# Nanobody recognition of a transposon-transfer assisting family protein

The target, a transposon-transfer assisting family protein from Eubacteriales: MMFTVEEMNLIRAMDHTCRRMAIFDIKTSIPNIEDHELKELCEKALKKISAMTDADFAAIDFAVYEEVEENE

The starting binder, a nanobody (VHH): EVQLLESGGGEVQPGGSLRLSCAASGFTFSIFLMHWYRQAPGKQREWVSTISGSGRTSYAESVKGRFTISRDNAKNTLYLQMSSLRAEDTAVYYCARRDLEGDGRLVWGQGTLVTVKP

Computed backbone of the complex, before any changes:
């Protein structure tokens, strides 16, 4: 499953510990979002994450995206 | 415009406690992972703690059991309760959020200084 740059940054900015947690956080957040562009981004990411398996999500290389945040 | 403003720093004796706050504005605070980082003089900025929008927490090994991260989503405020402070905790403390644009770098506040002195 291919994510856009914005979708990947959104996933990195939210709980992405596992697929089920990412789905939970995105899904519960959407009703609280007033910014239409952010809401649409969340909906697009949610659709893609929901269409993959837990194993496929776990294989995403978030380590590249997280090294700056956690190892600085 | 995204704004993060840390406060609550100060001078404290070893073993003492402080509570840091970070006031957030300009974004939907409740959905984002929020982070505390710190930077001691002459050192690189290092990760301290993270909390998810739903309240799941994680900590650097060096602060586990002494620091507690929390958030109040209704007040758009992030907190760090620091206890059992040590000299090595002396640093400028920053709250941070990941940017959704570009290469996804962290966006920082101005920082609040914590000094632990005998």
């Amino acid at each position: 499953m291919m994510f856009t740059v914005e979708e990947m940054n959104l996933i990195r900015a939210m709980d992405h510990t596992c697929r089920r947690m990412a789905i939970f956080d995105i899904k519960t957040s959407i009703p609280n979002i007033e910014d239409h562009e952010l809401k649409e981004l969340c909906e697009k990411a949610l659709k893609k994450i929901s269409a993959m398996t837990d194993a496929d999500f776990a294989a995403i290389d978030f380590a590249v995206y997280e090294e700056v945040e956690e190892n600085e | 415009e995204v704004q993060l403003l840390e406060s609550g720093g100060g001078e404290v004796q070893p073993g003492g406690s402080l509570r840091l706050s970070c006031a957030a504005s300009g974004f939907t605070f409740s959905i984002f992972l929020m982070h505390w980082y710190r930077q001691a003089p002459g050192k690189q900025r290092e990760w301290v703690s993270t909390i998810s929008g739903s309240g799941r927490t994680s900590y650097a090994e060096s602060v586990k059991g002494r620091f507690t991260i929390s958030r109040d989503n209704a007040k758009n405020t992030l907190y760090l309760q620091m206890s059992s402070l040590r000299a090595e905790d002396t640093a400028v403390y920053y709250c941070a959020r990941r940017d959704l644009e570009g290469d996804g770098r962290l966006v920082w506040g101005q920082g609040t200084l914590v000094t632990v002195k005998p």

The site combines helical target residues, including N9, L10, R12, A13, D25, S29 and L38, with a loop bearing M14, D15 and T17. At the outset, the binder's CDR1 lies along target A13 to D15 and reaches L38, CDR2 faces D15, T17 and D25, and CDR3 covers N9 to A13.

Numbering runs sequentially along each chain and follows no antibody scheme. All structures are computer models, and all effects on binding are predicted from them rather than measured. Each trial mutates the template, the best design so far.

## 1. L100K

Binder L100, in CDR3, rests against target L10 and hydrogen-bonds to N9 through its backbone. The L100K variant is predicted to bind worse than the template.

Lysine keeps both contacts and reaches target L38, while binder R98 gains a salt bridge to target E66. These additions do not explain the decline, but placing a charge between two leucines may carry a desolvation cost. Leucine stays.

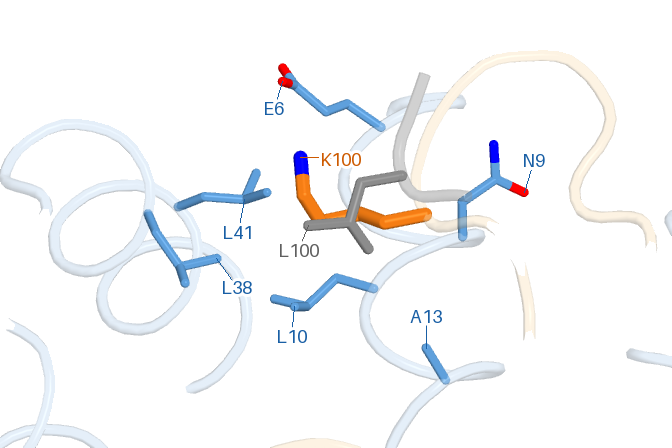
L100K near target N9, L10 and L38, with the old side chain gray, the new one orange and target residues blue. Only one of the repeated predictions is pictured each time, with dashes for its possible hydrogen bonds; the text follows the consensus of the predictions, so the two can differ.

## 2. S52H and D103T

Binder S52 lies against target D15, while D103 only grazes target N9 and R12. Carrying S52H and D103T, the binder is about unchanged in predicted binding, and the template stands.

H52 hydrogen-bonds to D15 and the T103 backbone to R12, but binder L33 loses contact with D15. The mutations could be individually neutral or could offset each other.

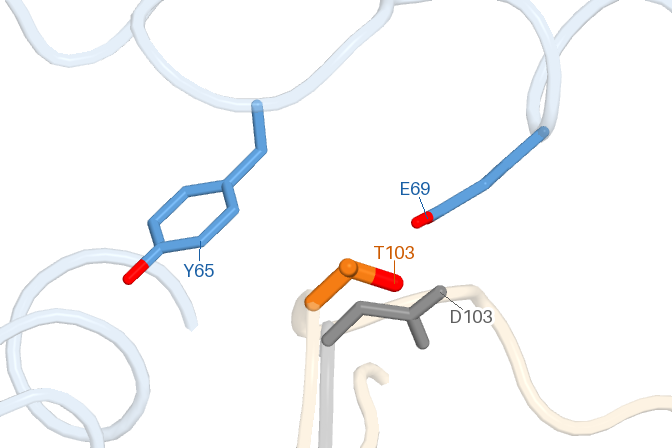
D103T with target Y65 and E69.

## 3. T28Y and F32I

In CDR1, T28 brushes target N32 and L38, and F32 sits against target A13. With T28Y and F32I, the binder is expected to be on par with the template.

Y28 settles against L38 and I32 retains A13, suggesting that this contact needs no aromatic ring. Binder R56 also gains a salt bridge to target D25, without net benefit. Neither mutation is kept.

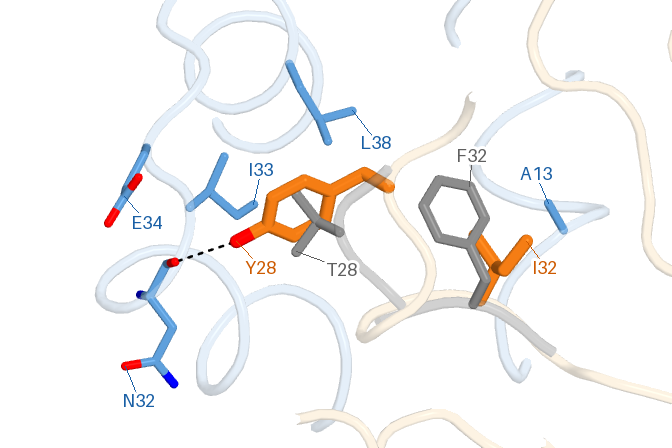
T28Y and F32I with target A13, N32 and L38.

## 4. G104A

Binder G104, in CDR3, makes only glancing contact with target N9 and R12. Incorporating G104A is predicted to boost affinity.

The new methyl group meets N9. Binder R98 now touches target V64 and no longer sits close to the like charge of R12. Alanine may fill a small gap and steady the loop in a less repulsive arrangement. This variant becomes the template.

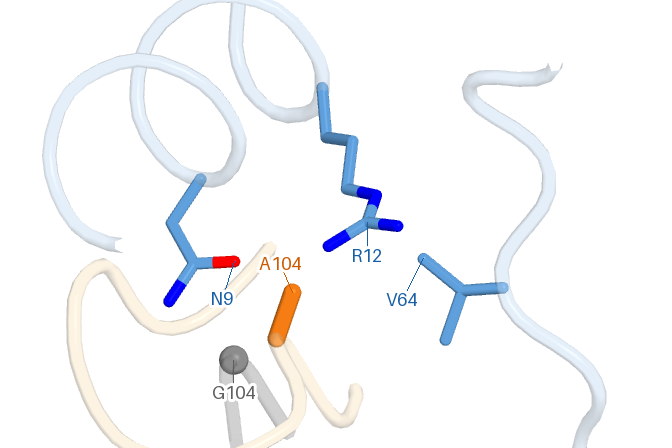
G104A with target N9, R12 and V64.

## 5. S52H

Binder S52, beside target D15, is now mutated alone. Against the template, the computed binding of S52H is much worse.

Histidine again hydrogen-bonds to D15 while binder L33 loses contact with it, and this time the bond from binder S54 to target D25 also goes. The ring may crowd its neighbors. Its earlier tolerance could reflect either the accompanying D103T or the glycine then at 104. Serine stays.

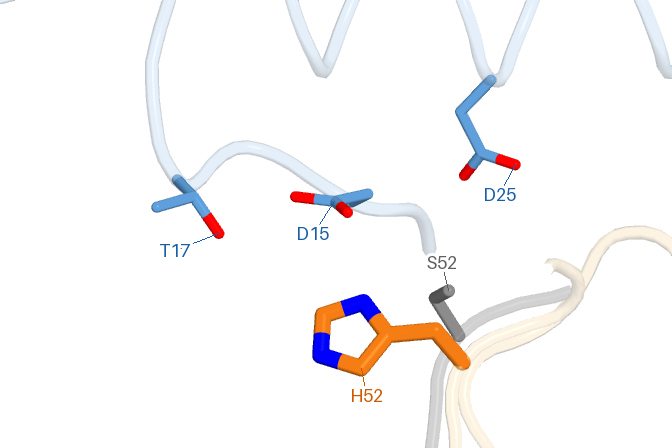
S52H with target D15, T17 and D25.

## 6. L33Y and E101N

Binder L33 lies along target A13, M14 and D15, sharing a backbone hydrogen bond with A13; E101 scarcely reaches target N9. Carrying L33Y and E101N, the binder is severely impaired in predicted binding.

Both new residues keep the old contacts, although binder L100 loses target L10. Tyrosine may be too bulky here, but its effect cannot be separated from that of E101N. Both are dropped.

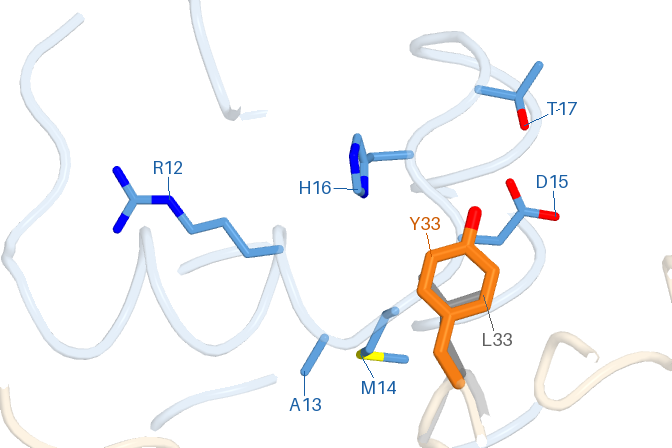
L33Y with target A13, M14 and D15.

## 7. I31L

Binder I31 occupies a largely nonpolar patch formed by target S29, I33 and L38. I31L is predicted to leave binding on par with the template.

Leucine keeps S29 and L38 and exchanges I33 for target M14 and C42. The patch appears to accept either aliphatic shape. Isoleucine is retained.

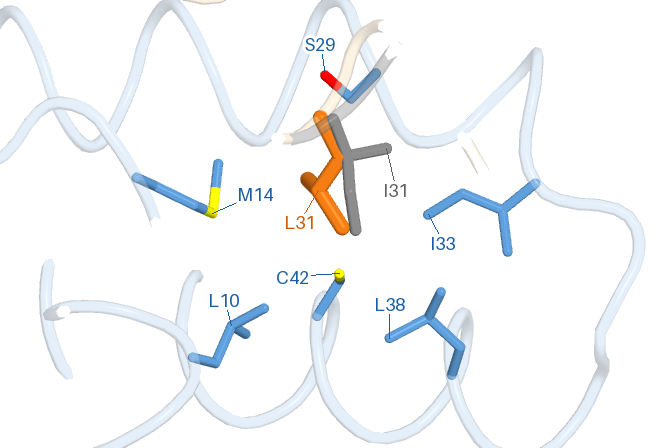
I31L with target M14, S29, I33, L38 and C42.

## 8. D103S

In the current template, binder D103 only skims target V64. Incorporating D103S is expected to reduce affinity sharply.

Serine touches target E69, binder R98 trades target V64 for E66, and binder S54 loses its bond to target D25. An indirect effect on loop shape is plausible, though threonine was tolerated alongside S52H, so a strict need for negative charge does not follow. Aspartate stays.

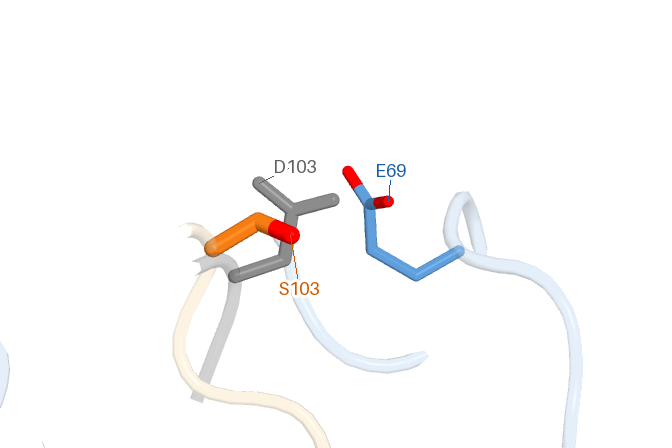
D103S with target E69.

## 9. S54T and L106F

Binder S54 hydrogen-bonds to target D25, and L106 just reaches target E66. The variant with S54T and L106F is predicted to bind better than the template.

T54 gives up the hydrogen bond and fits against target F24 and D25, while F106 lies against E66. Broader surface contact probably outweighs the lost bond, but neither mutation can be credited alone. Both enter the template.

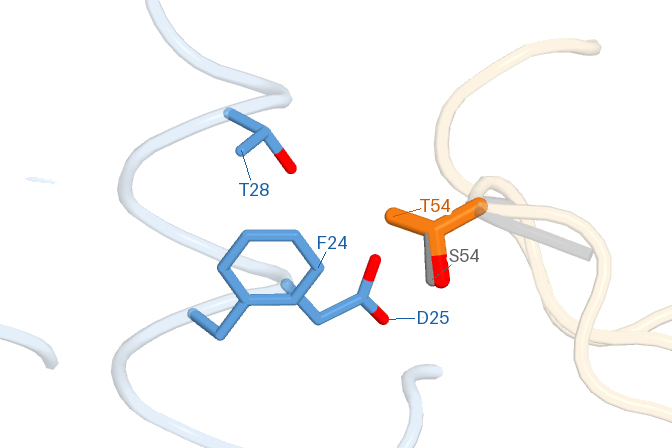
S54T with target F24, D25 and T28.

## 10. E101Y

Binder E101 has only marginal contact with target N9. Carrying E101Y, the binder is impaired in modelled binding.

Tyrosine remains equally peripheral, and the contacts offer no explanation for the loss. The template keeps glutamate.

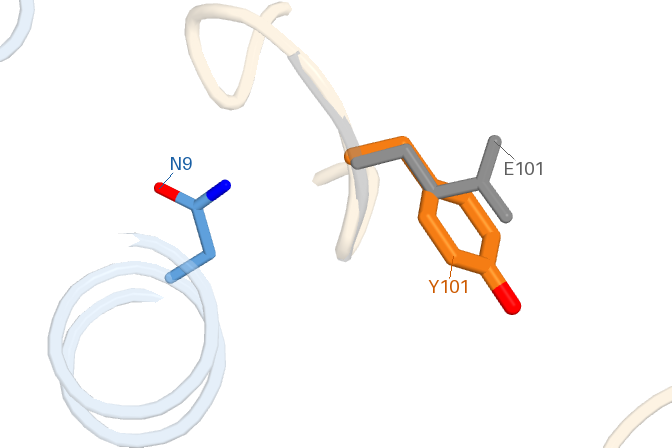
E101Y with target N9.

## 11. L33T

Binder L33 covers target A13 to D15 and pairs with the A13 backbone. L33T yields a predicted improvement over the template.

Threonine preserves the backbone pairing and the M14 contact, and adds a hydrogen bond to the backbone of D15. Binder R56 closes against target T17, and binder R98 and A104 against target R12. A compact hydroxyl-bearing residue seems to suit this exposed stretch of backbone. L33T is carried forward.

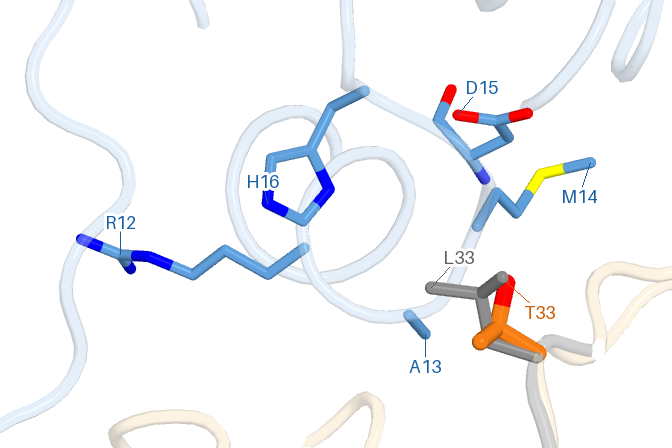
L33T with target R12, A13, M14 and D15.

## 12. G102P and R105S

Binder G102 forms a backbone hydrogen bond with target N9, while R105 grazes target V64 and E66. Incorporating G102P and R105S is predicted to reduce affinity greatly.

P102 loses the bond, S105 has no stable partner, and binder L100 and A104 lose their packing against target L10 and against N9 and R12, respectively. Proline, rigid and lacking an amide hydrogen, may distort CDR3, though R105S could contribute. Neither is kept.

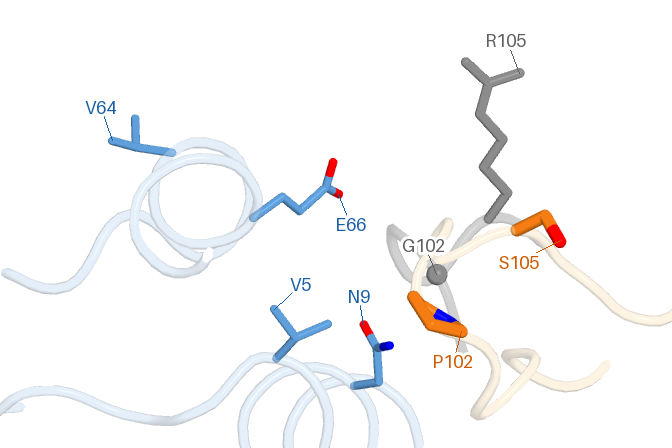
G102P and R105S with target V5, N9, V64 and E66.

## 13. R56E

Binder R56, in CDR2, forms a salt bridge with target D15 and a hydrogen bond with T17. The computed binding of R56E is far worse than that of the template.

The variant cannot be placed reliably on the target, so its contacts are unknown. Glutamate would presumably replace attraction to D15 with repulsion. Arginine stays.

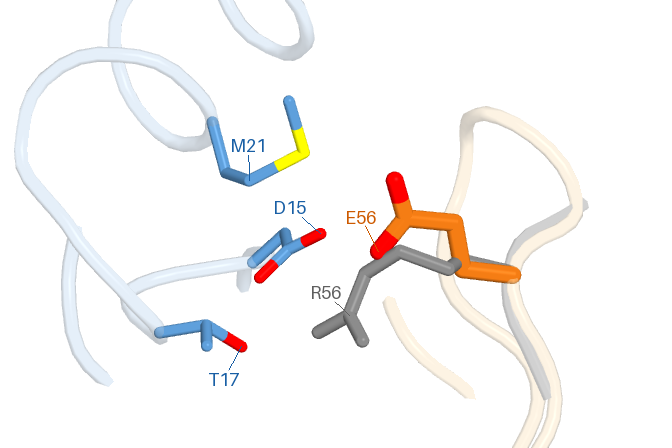
R56E, laid onto the template's pose, with target D15, T17 and M21.

## 14. G102K and F106Y

Binder G102 bonds to target N9, and F106 both rests against target E66 and makes a backbone hydrogen bond to it. Carrying G102K and F106Y, the binder is greatly impaired in predicted binding.

It shifts on the target, leaving both new residues with only faint contact. As in trial 12, replacing G102 coincides with loss of its N9 bond and of the contact between binder L100 and target L10. Glycine may permit a necessary turn, but neither trial isolates it. The template stands.

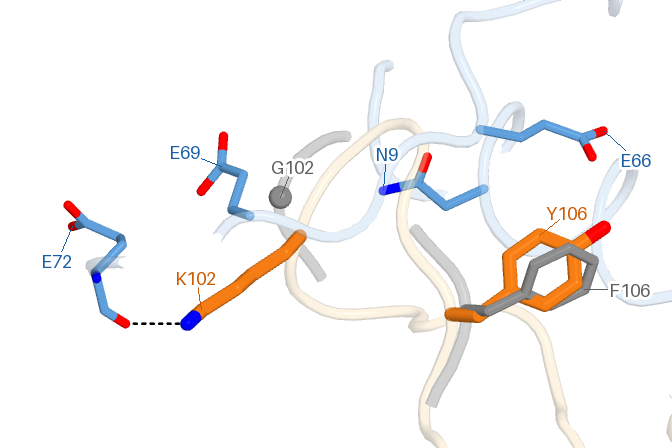
G102K and F106Y with target N9, E66, E69 and E72.

## 15. I31N

Binder I31 nestles among target S29, I33 and L38. I31N is expected to give a far poorer binder than the template.

No dependable binding geometry emerges. Since leucine is tolerated and asparagine is of broadly similar size, the likely problem is a polar amide in a hydrophobic patch. Isoleucine remains.

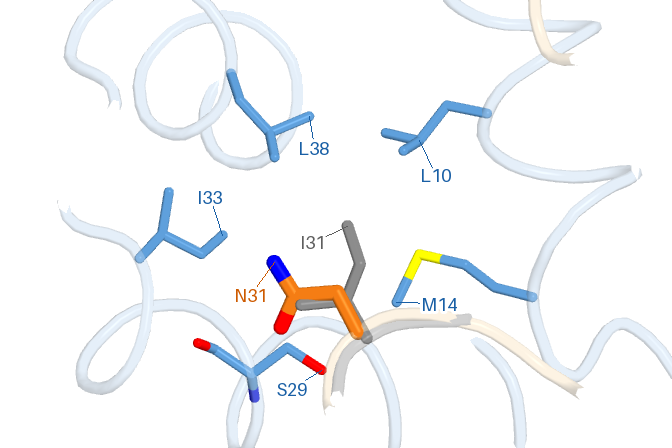
I31N, laid onto the template's pose, with target S29, I33 and L38.

## 16. R56F

Binder R56, the partner of target D15 and T17, is exchanged for an uncharged ring. Incorporating R56F is predicted to reduce affinity steeply.

The modelled complex is too uncertain to assign contacts. Together with R56E, this suggests that losing arginine's charge and hydrogen bonding is costly even without added repulsion. The mutation is discarded.

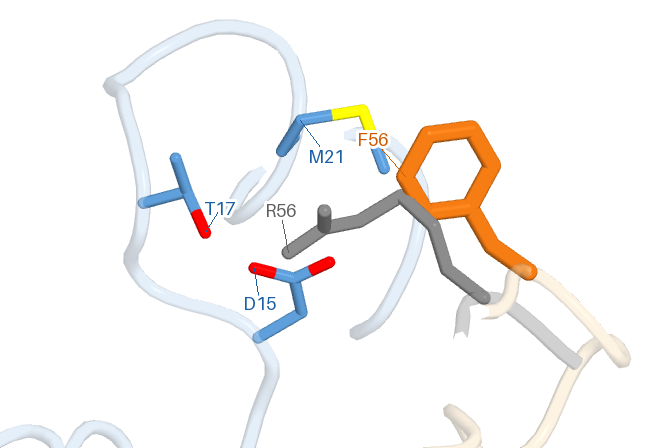
R56F with target D15, T17 and M21.

## 17. A104E

Binder A104 is tucked against target N9 and R12. A104E marks a large predicted regression from the template.

Glutamate finds no lasting partner, even in R12. The binder shifts, gaining some contacts through T54 but losing the hydrogen bonds from T33 to target D15 and from G102 to N9. A long, charged side chain probably cannot fit where a methyl group does. Alanine stays.

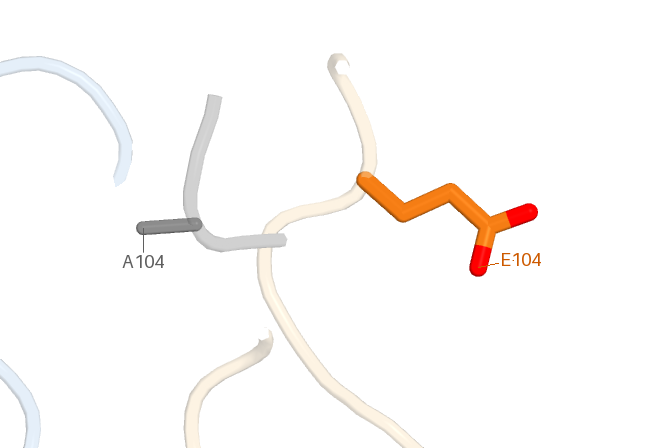
A104E, with the template binder laid onto the variant's pose and no target residue near enough to draw.

## 18. T33I

Binder T33 touches target M14 and hydrogen-bonds to the backbones of A13 and D15. The T33I variant is predicted to bind much worse than the template.

Isoleucine keeps A13 and M14 but cannot make the bond to D15, and binder R98 and A104 lose target R12. Both residues are beta-branched, so the preference for threonine over isoleucine, as over leucine, likely reflects its hydroxyl and smaller size. Threonine is retained.

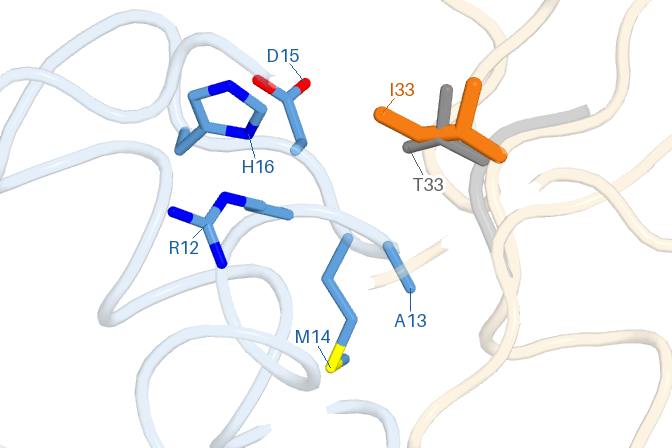
T33I with target R12, A13, M14 and D15.

## The resulting design

The best design overall is the template from trial 11: EVQLLESGGGEVQPGGSLRLSCAASGFTFSIFTMHWYRQAPGKQREWVSTISGTGRTSYAESVKGRFTISRDNAKNTLYLQMSSLRAEDTAVYYCARRDLEGDARFVWGQGTLVTVKP

It carries L33T, S54T, G104A and L106F. Its interface is modelled with confidence, and it is predicted to bind far better than the starting design.

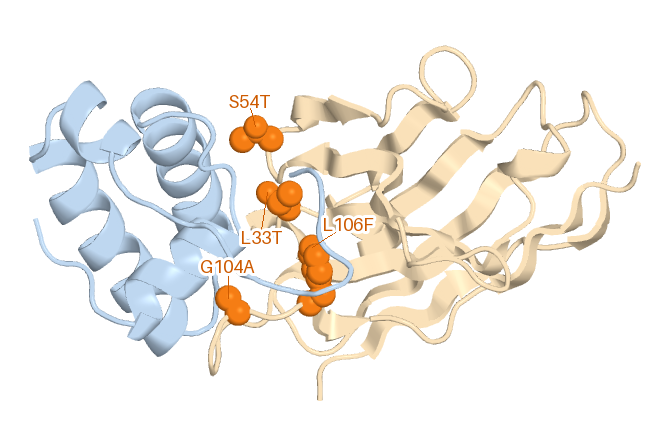
The whole final complex, with the target pale blue, the binder pale orange and the mutated side chains as orange spheres.

## What the target wants from a binder

In CDR1, the predictions favor isoleucine or leucine at 31 for the patch around target L38, and threonine at 33 to engage the target backbone at A13 and D15. In CDR2, they favor arginine at 56 opposite target D15 and T17, with a small serine at 52.

In CDR3, they favor leucine at 100 against target L10, alanine at 104 against N9 and R12 and, less certainly, glycine at 102. Binder R98, never mutated, spans target R12, A13, V64 and E66. Binder T54 and F106 are supported only as a pair.

The models disfavor a polar amide at 31, larger hydrophobic residues at 33, loss of arginine at 56, lysine at 100 and glutamate at 104. Binder E101 and D103 also deserve caution: they hardly touch the target, yet replacing them can lower predicted affinity.